The target is the transcriptional regulator BadM/Rrf15 from Acidocella.

Target sequence: MLSQKCKYALQALMVLARENSDQLLLVSEIAERENLPKKFLEAILLELNRNGLVRSRRGRGGGYALAKPADLITFGQVIRIMDGALAPLACVSVNYYRRCDECRDEQACEIRRVMRRVRDAIANELDGTSLAKALADGKLPAEISA

Starting nanobody: AVQLQASGGGFVQPGGSLRLSCAASGFVFKVFDMGWFRQAPGKEREFVSAINYDGSETYYADSVKGRFTISRDNSKNTVYLQMNSLRAEDTATYYCAANPVRLSTRPAEYEYWGQGTQVTVSS

This is the structural model for those sequences.
């Protein structure tokens, strides 16, 4: 499950991607559009800036924008930067592997085998999805109401 | 599905040249940093070269610096390794790999791996 920090980071990046320009947005503007806590968003934007995903300018007309085109940022990249791993269990992590404390034989562990396939499917989907692709794919079909 | 297809290996005499290619699909290639690694029988996989997503930064192991050149063509989703002045110690299986976060020399940082292509340098 994504952390709250990572979810807010994705929400902020999607606001910036929707601008489809070099237009800078103030933290307050981003916060209002996604109903986010402004102080928490400030910390998130600083972390995104340190990792090269957003750029900023101070002063009048300042704010934040994407540091690179929306088609050069993927959901998989953002999640790894903000949360460190895509795996639901440490023993199926590709980048931050840690053996389960209870595990006697990883080769024989049925749970690890199943959850590794889940982890790989998540990685494949997220690494194939840029911010631009997510915007272009549009809305999911509306659920049918009775 | 993600695929990295390495090709261009073969048998070559010392001092010869080969050009390896790695064609990628199933992910946003132009966002990923790419690397080449090699593994000789009975040895650990070792770093050869890496190139960042737009080709502006390259990195080489000391043992290949000056002889090997990494490049990429984002319009063809392909990374290349030009290998010149080949030596017997360059004999190995060469693997291309994709790194989703940042340029690195460490295999653990690479998410996707190709099946490899064999390079054999022998007189």
């Amino acid at each position: 499950m994504l952390s709250q920090k990572c979810k807010y980071a994705l929400q902020a990046l999607m606001v910036l991607a929707r601008e489809n320009s070099d237009q800078l947005l103030l933290v307050s503007e981003i916060a209002e559009r996604e109903n986010l806590p402004k102080k928490f968003l400030e910390a998130i934007l600083l972390e995104l800036n340190r990792n090269g995903l957003v750029r900023s300018r101070r002063g009048r007309g300042g704010g934040y924008a994407l540091a690179k085109p929306a088609d050069l940022i993927t959901f998989g990249q953002v999640i790894r930067i903000m949360d460190g791993a895509l795996a639901p269990l440490a023993c199926v992590s590709v980048n931050y592997y840690r053996r389960c404390d209870e595990c006697r034989d990883e080769q024989a562990c049925e749970i690890r085998r199943v959850m590794r396939r889940v982890r790989d499917a998540i990685a494949n989907e997220l690494d194939g999805t840029s911010l631009a692709k997510a915007l272009a794919d549009g809305k999911l079909p509306a659920e049918i109401s009775a | 599905a993600v695929q990295l297809q390495a090709s261009g290996g073969g048998f070559v005499q010392p001092g010869g040249s080969l050009r390896l290619s790695c064609a990628a699909s199933g992910f946003v290639f132009k966002v990923f940093d790419m690397g080449w690694f090699r593994q000789a029988p009975g040895k650990e996989r070792e770093f050869v070269s890496a190139i960042n997503y737009d080709g502006s930064e390259t990195y080489y192991a000391d043992s290949v610096k000056g002889r090997f050149t990494i490049s990429r063509d984002n319009s063809k989703n392909t990374v290349y390794l030009q290998m010149n002045s080949l030596r017997a110690e360059d004999t190995a299986t060469y693997y291309c790999a994709a790194n989703p976060v940042r340029l690195s020399t460490r295999p653990a940082e690479y998410e996707y791996w190709g099946q490899g292509t064999q390079v054999t340098v022998s007189s």

Every structure here, and every gain, loss or lack of change in binding, is computed rather than measured.

The first mutant is V28I/V31T/E111L. In the starting nanobody, which serves as the parent, CDR1 residues V28 and V31 rest on the target's T74, with V28 also making a backbone hydrogen bond to its D127. E111 in CDR3 forms salt bridges with target R80 and R119. Predicted binding is much weaker, and no reliable pose emerges. Losing the salt bridges is a plausible cause, though the replacements cannot be separated here.

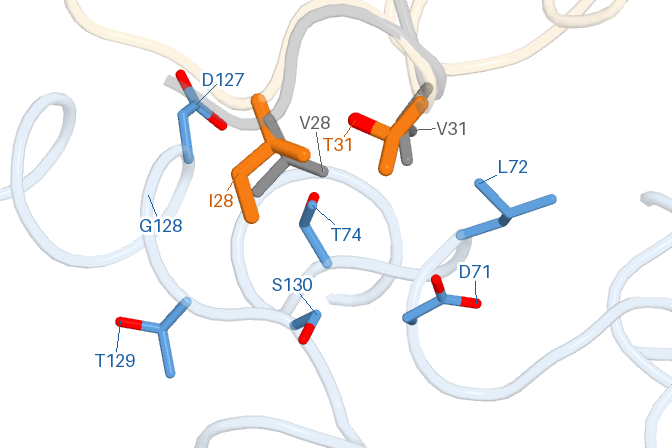
V28I and V31T near target L72, T74 and D127, with old side chains gray, new ones orange and target residues blue. These views use one predicted model apiece and draw its polar contacts as dashes; the text goes by what most predictions agree on, which may be fewer bonds.

V28I/K30R/R102I changes V28 again, along with K30, which pairs with target D71 and leans on target L72, and R102, which grazes target N51. Predicted binding weakens sharply. The mutant cannot be placed with confidence, so its contacts offer no explanation.

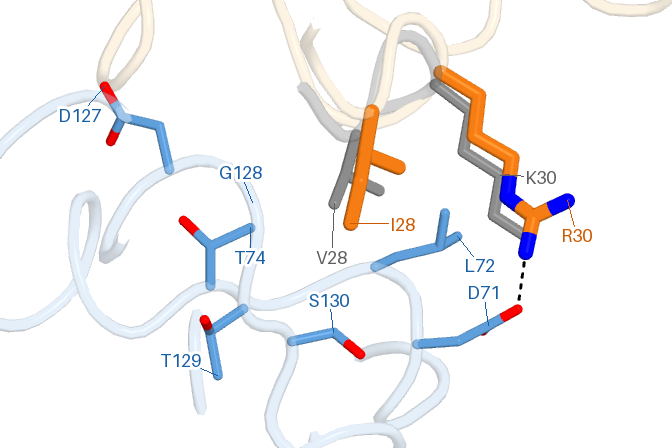
V28I and K30R beside target D71, L72 and T74.

V31L alters a side chain lying against the target's L72 and T74. The result is weaker predicted binding and an uncertain pose. Leucine reaches farther than valine and may be too long for this spot.

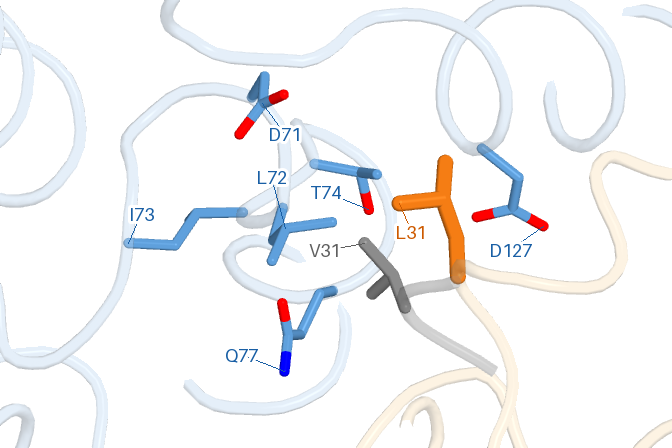
V31L with target L72, T74 and Q77.

Y112F removes the hydroxyl from a CDR3 tyrosine that hydrogen-bonds to the target's D127 and A123 backbone. Predicted binding is weaker. F112 has no lasting target contact, and the binder's V28 loses its backbone hydrogen bond, although Y53 in CDR2 now meets target K68 and L72. This suggests that a hydrogen-bond donor is useful at position 112.

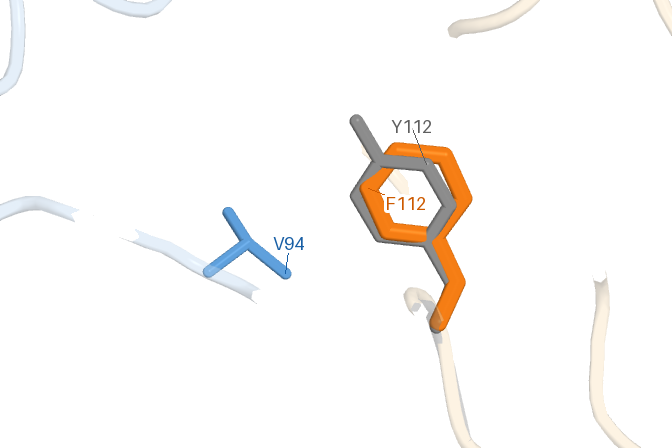
Y112F and target V94, with the old binder laid onto the new pose.

F32K puts a lysine where a CDR1 ring rests against target D127. This mutant is predicted to bind more weakly. K32 only brushes the aspartate despite their opposite charges, and V28 again loses its backbone hydrogen bond. The ring probably provides packing that a flexible lysine cannot.

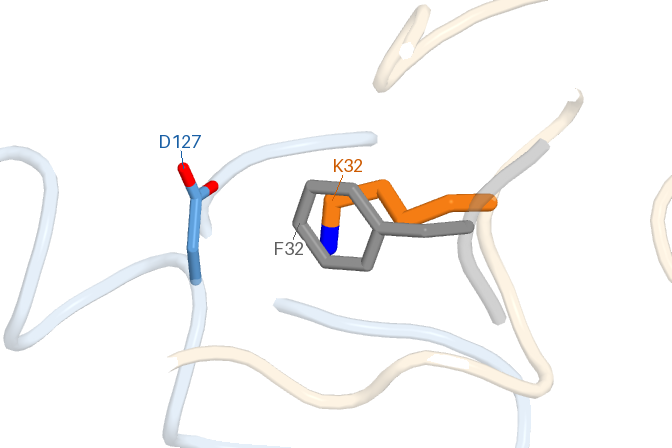
F32K next to target D127.

Y110T shrinks a CDR3 residue that only skims the target's V94 and N95. Predicted binding comes out weaker, with no dependable pose. Such light contacts do not explain the loss, though the ring might support the loop's shape.

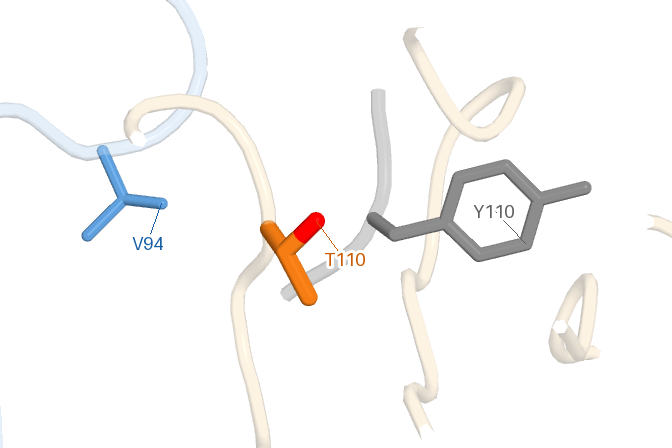
Y110T near target V94.

In G26S/K30F/P100L, the outgoing glycine lightly touches target N124, the lysine pairs with target D71, and the CDR3 proline sits against target R80. Predicted binding is far weaker, and the binding geometry is unresolved. The lost charge pair could matter, as could replacing glycine and proline, which both influence how a loop bends.

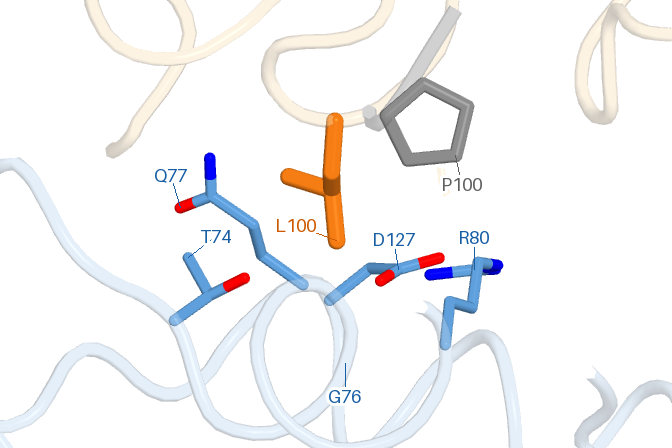
P100L near target Q77 and R80, with the mutant laid onto the parent's pose.

F27K/K30H/R102V replaces a CDR1 ring lying on target D127, the lysine paired with target D71, and the arginine near target N51. Binding is predicted to be weaker. Without a trustworthy pose, lost packing and lost charge are both possible causes.

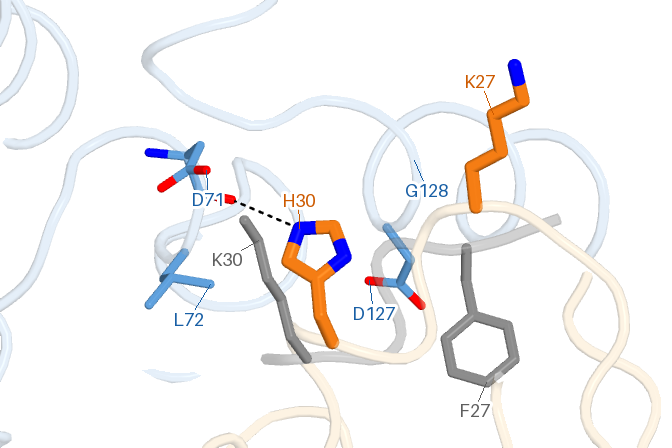
K30H and F27K with target D71, L72 and D127.

V28I/V31T/Y110F changes the two valines on target T74 and the tyrosine that skims target V94. Predicted binding is about the same, so the parent stays. I28 touches target G128, T31 keeps the valine's contacts, and F110 makes no steady ones. Since V28I/V31T is tolerated here, E111L becomes the likelier cause of the first mutant's loss.

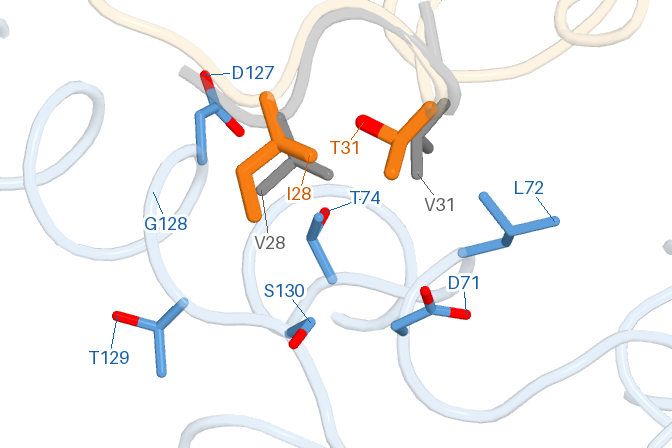
V28I and V31T beside target L72, T74 and G128.

V28K/E111L/Y112R replaces the valine on target T74 and G128, the glutamate bridging target R80 and R119, and the tyrosine bonded to target D127. Much weaker predicted binding follows, with no credible pose. As in the first mutant, leucine cannot balance the target's arginines, which may outweigh whatever the other replacements do.

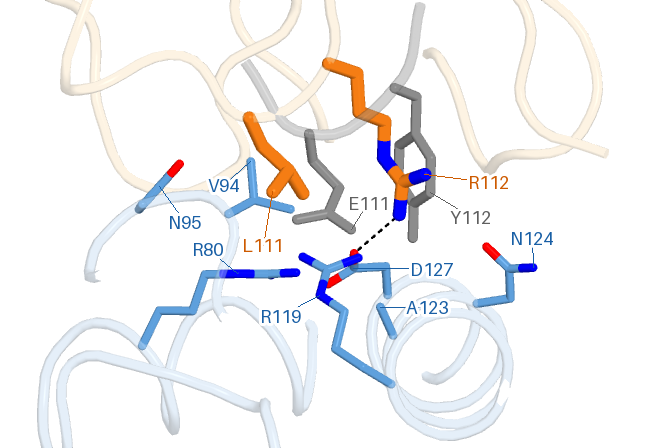
E111L and Y112R among target R80, R119 and D127.

V28K alone changes the valine that lies on target T74 and G128 and bonds to the target's D127 backbone. Predicted binding is stronger, and this mutant becomes the parent. K28 reaches target D71, making a salt bridge and a hydrogen bond to its backbone, which probably explains the gain. Elsewhere, the binder's Y53 meets target L72, its V101 backbone bonds to target Q77, and its E111 bonds to target N95. Y112 loses its contacts, a cost the new ones apparently cover.

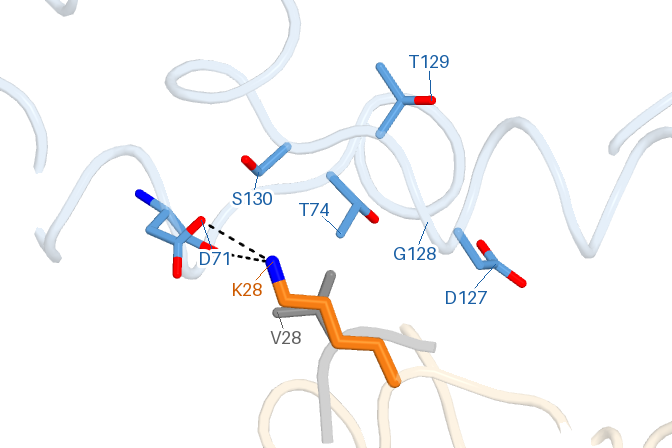
V28K with target D71, T74 and G128.

R106E reverses the charge of a CDR3 residue that has no consistent contact with the target. Predicted binding is essentially unchanged, and the replacement is not kept. E106 makes no steady contact either, which is probably why its charge matters little.

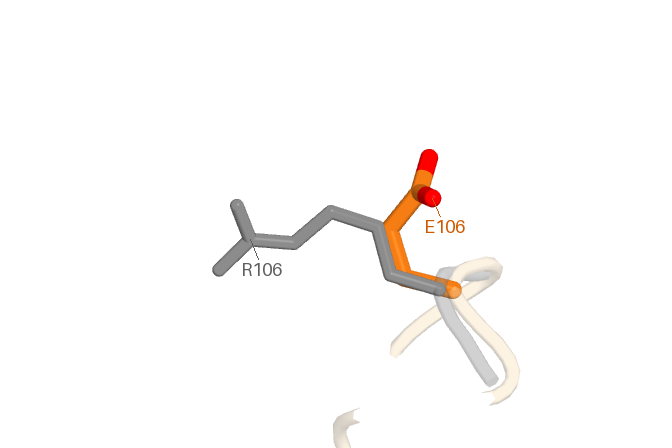
R106E, with no target residue close enough to draw.

V101Q changes a CDR3 valine nestled against target R80 and I81, its backbone bonded to target Q77. Predicted binding weakens. Of those contacts, Q101 retains only the one with the arginine. A compact, nonpolar side chain seems to suit this stretch of target helix better than a long, polar one.

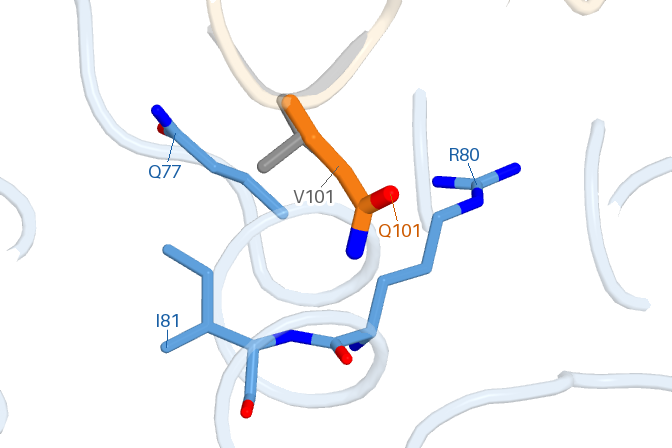
V101Q against target Q77, R80 and I81.

K30R/V31P/P107E replaces the lysine paired with target D71, the valine on target L72 and T74, and a CDR3 proline with no steady target contact. Together they give stronger predicted binding, and all three pass into the new parent. R30 loses the salt bridge but stays on target L72, P31 keeps the valine's contacts, and E107 finds no lasting partner. K28 now also packs against target D71, and Y112 regains its hydrogen bond to target D127. Proline may stiffen CDR1 in a useful shape, but no single replacement can be credited.

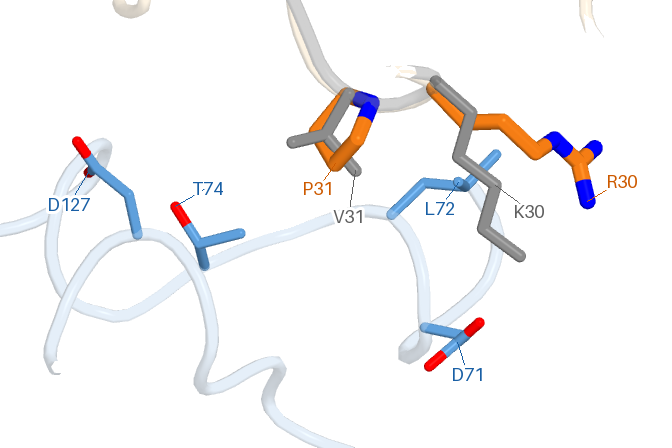
V31P and K30R near target D71, L72 and T74.

F32H/P100T/E111Y alters the ring on target D127, the proline on target R80, and the glutamate paired with target R80 and R119. The mutant is predicted to bind far more weakly, and its placement is unclear. This fits a need for negative charge at position 111, although the other two replacements may contribute.

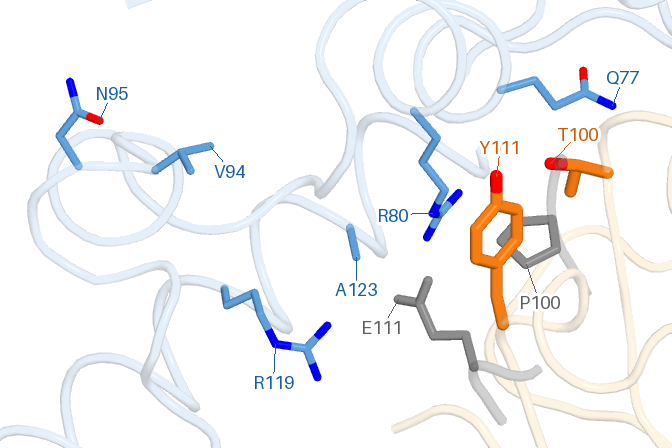
E111Y and P100T with target Q77, R80 and R119.

K28I/P31T/A108E swaps the lysine paired with target D71, the proline on target L72 and T74, and a CDR3 alanine grazing target N95. Predicted binding is weaker than the parent's. I28 rests on target G128, while T31 and E108 touch what their predecessors did. Losing the lysine's charge or the proline's rigidity may be responsible, even though the binder's R30 takes over the salt bridge to target D71.

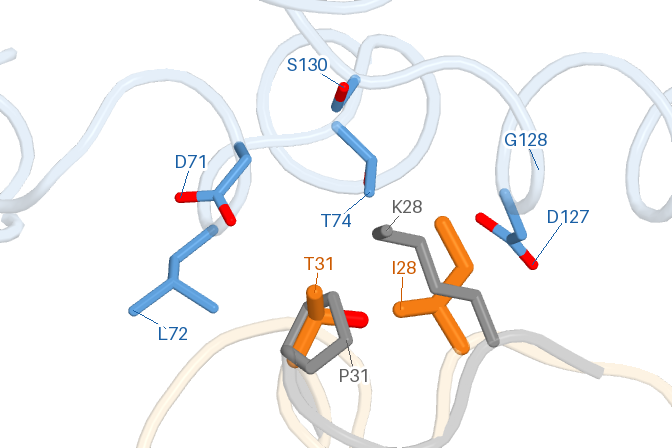
K28I and P31T beside target D71, T74 and G128.

Y112R replaces the tyrosine that hydrogen-bonds to target D127. Predicted binding grows stronger, and the replacement is kept. R112 forms a salt bridge with that aspartate and a hydrogen bond with target N124. Arginine offers both hydrogen-bond donors and a complementary charge, which likely explains why it helps where phenylalanine did not. With V28K and Y112R each helpful as single replacements, albeit in different parents, E111L is the main suspect in the mutant that combined all three.

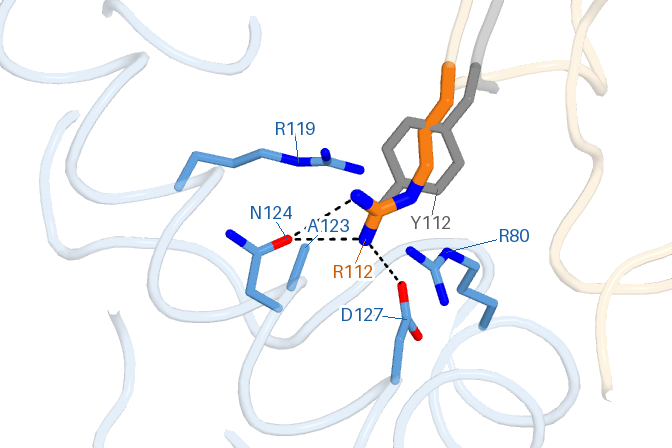
Y112R with target A123, N124 and D127.

The best design overall is V28K/K30R/V31P/P107E/Y112R. Its predicted binding is much stronger than the starting nanobody's, and its interface is modelled with moderate confidence.

Final sequence: AVQLQASGGGFVQPGGSLRLSCAASGFKFRPFDMGWFRQAPGKEREFVSAINYDGSETYYADSVKGRFTISRDNSKNTVYLQMNSLRAEDTATYYCAANPVRLSTREAEYERWGQGTQVTVSS

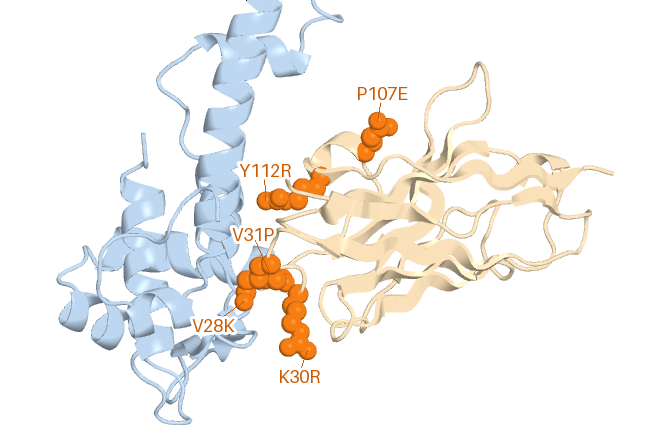
The final complex, with the target pale blue, the binder pale orange and side chains that differ from the start as orange spheres.

Against this target, the predictions favor matching charges at three binder positions: lysine at 28 for target D71, glutamate at 111 for target R80 and R119, and arginine at 112 for target D127. Every mutant lacking E111 has much weaker predicted binding, though that residue is never replaced alone.

They also favor compact side chains on the nonpolar patches, with proline or valine at binder position 31 against target L72 and T74, and valine at 101 against target R80 and I81. The binder's F32 on target D127, Y53 on target K68 and L72, P100 on target R80, and R102 bonded to target N51 complete the modelled interface. The changes to avoid are a longer side chain such as leucine at 31 or glutamine at 101, loss of the aromatic ring at 32 or 110, a side chain unable to hydrogen-bond at 112, and probably any uncharged residue at 111.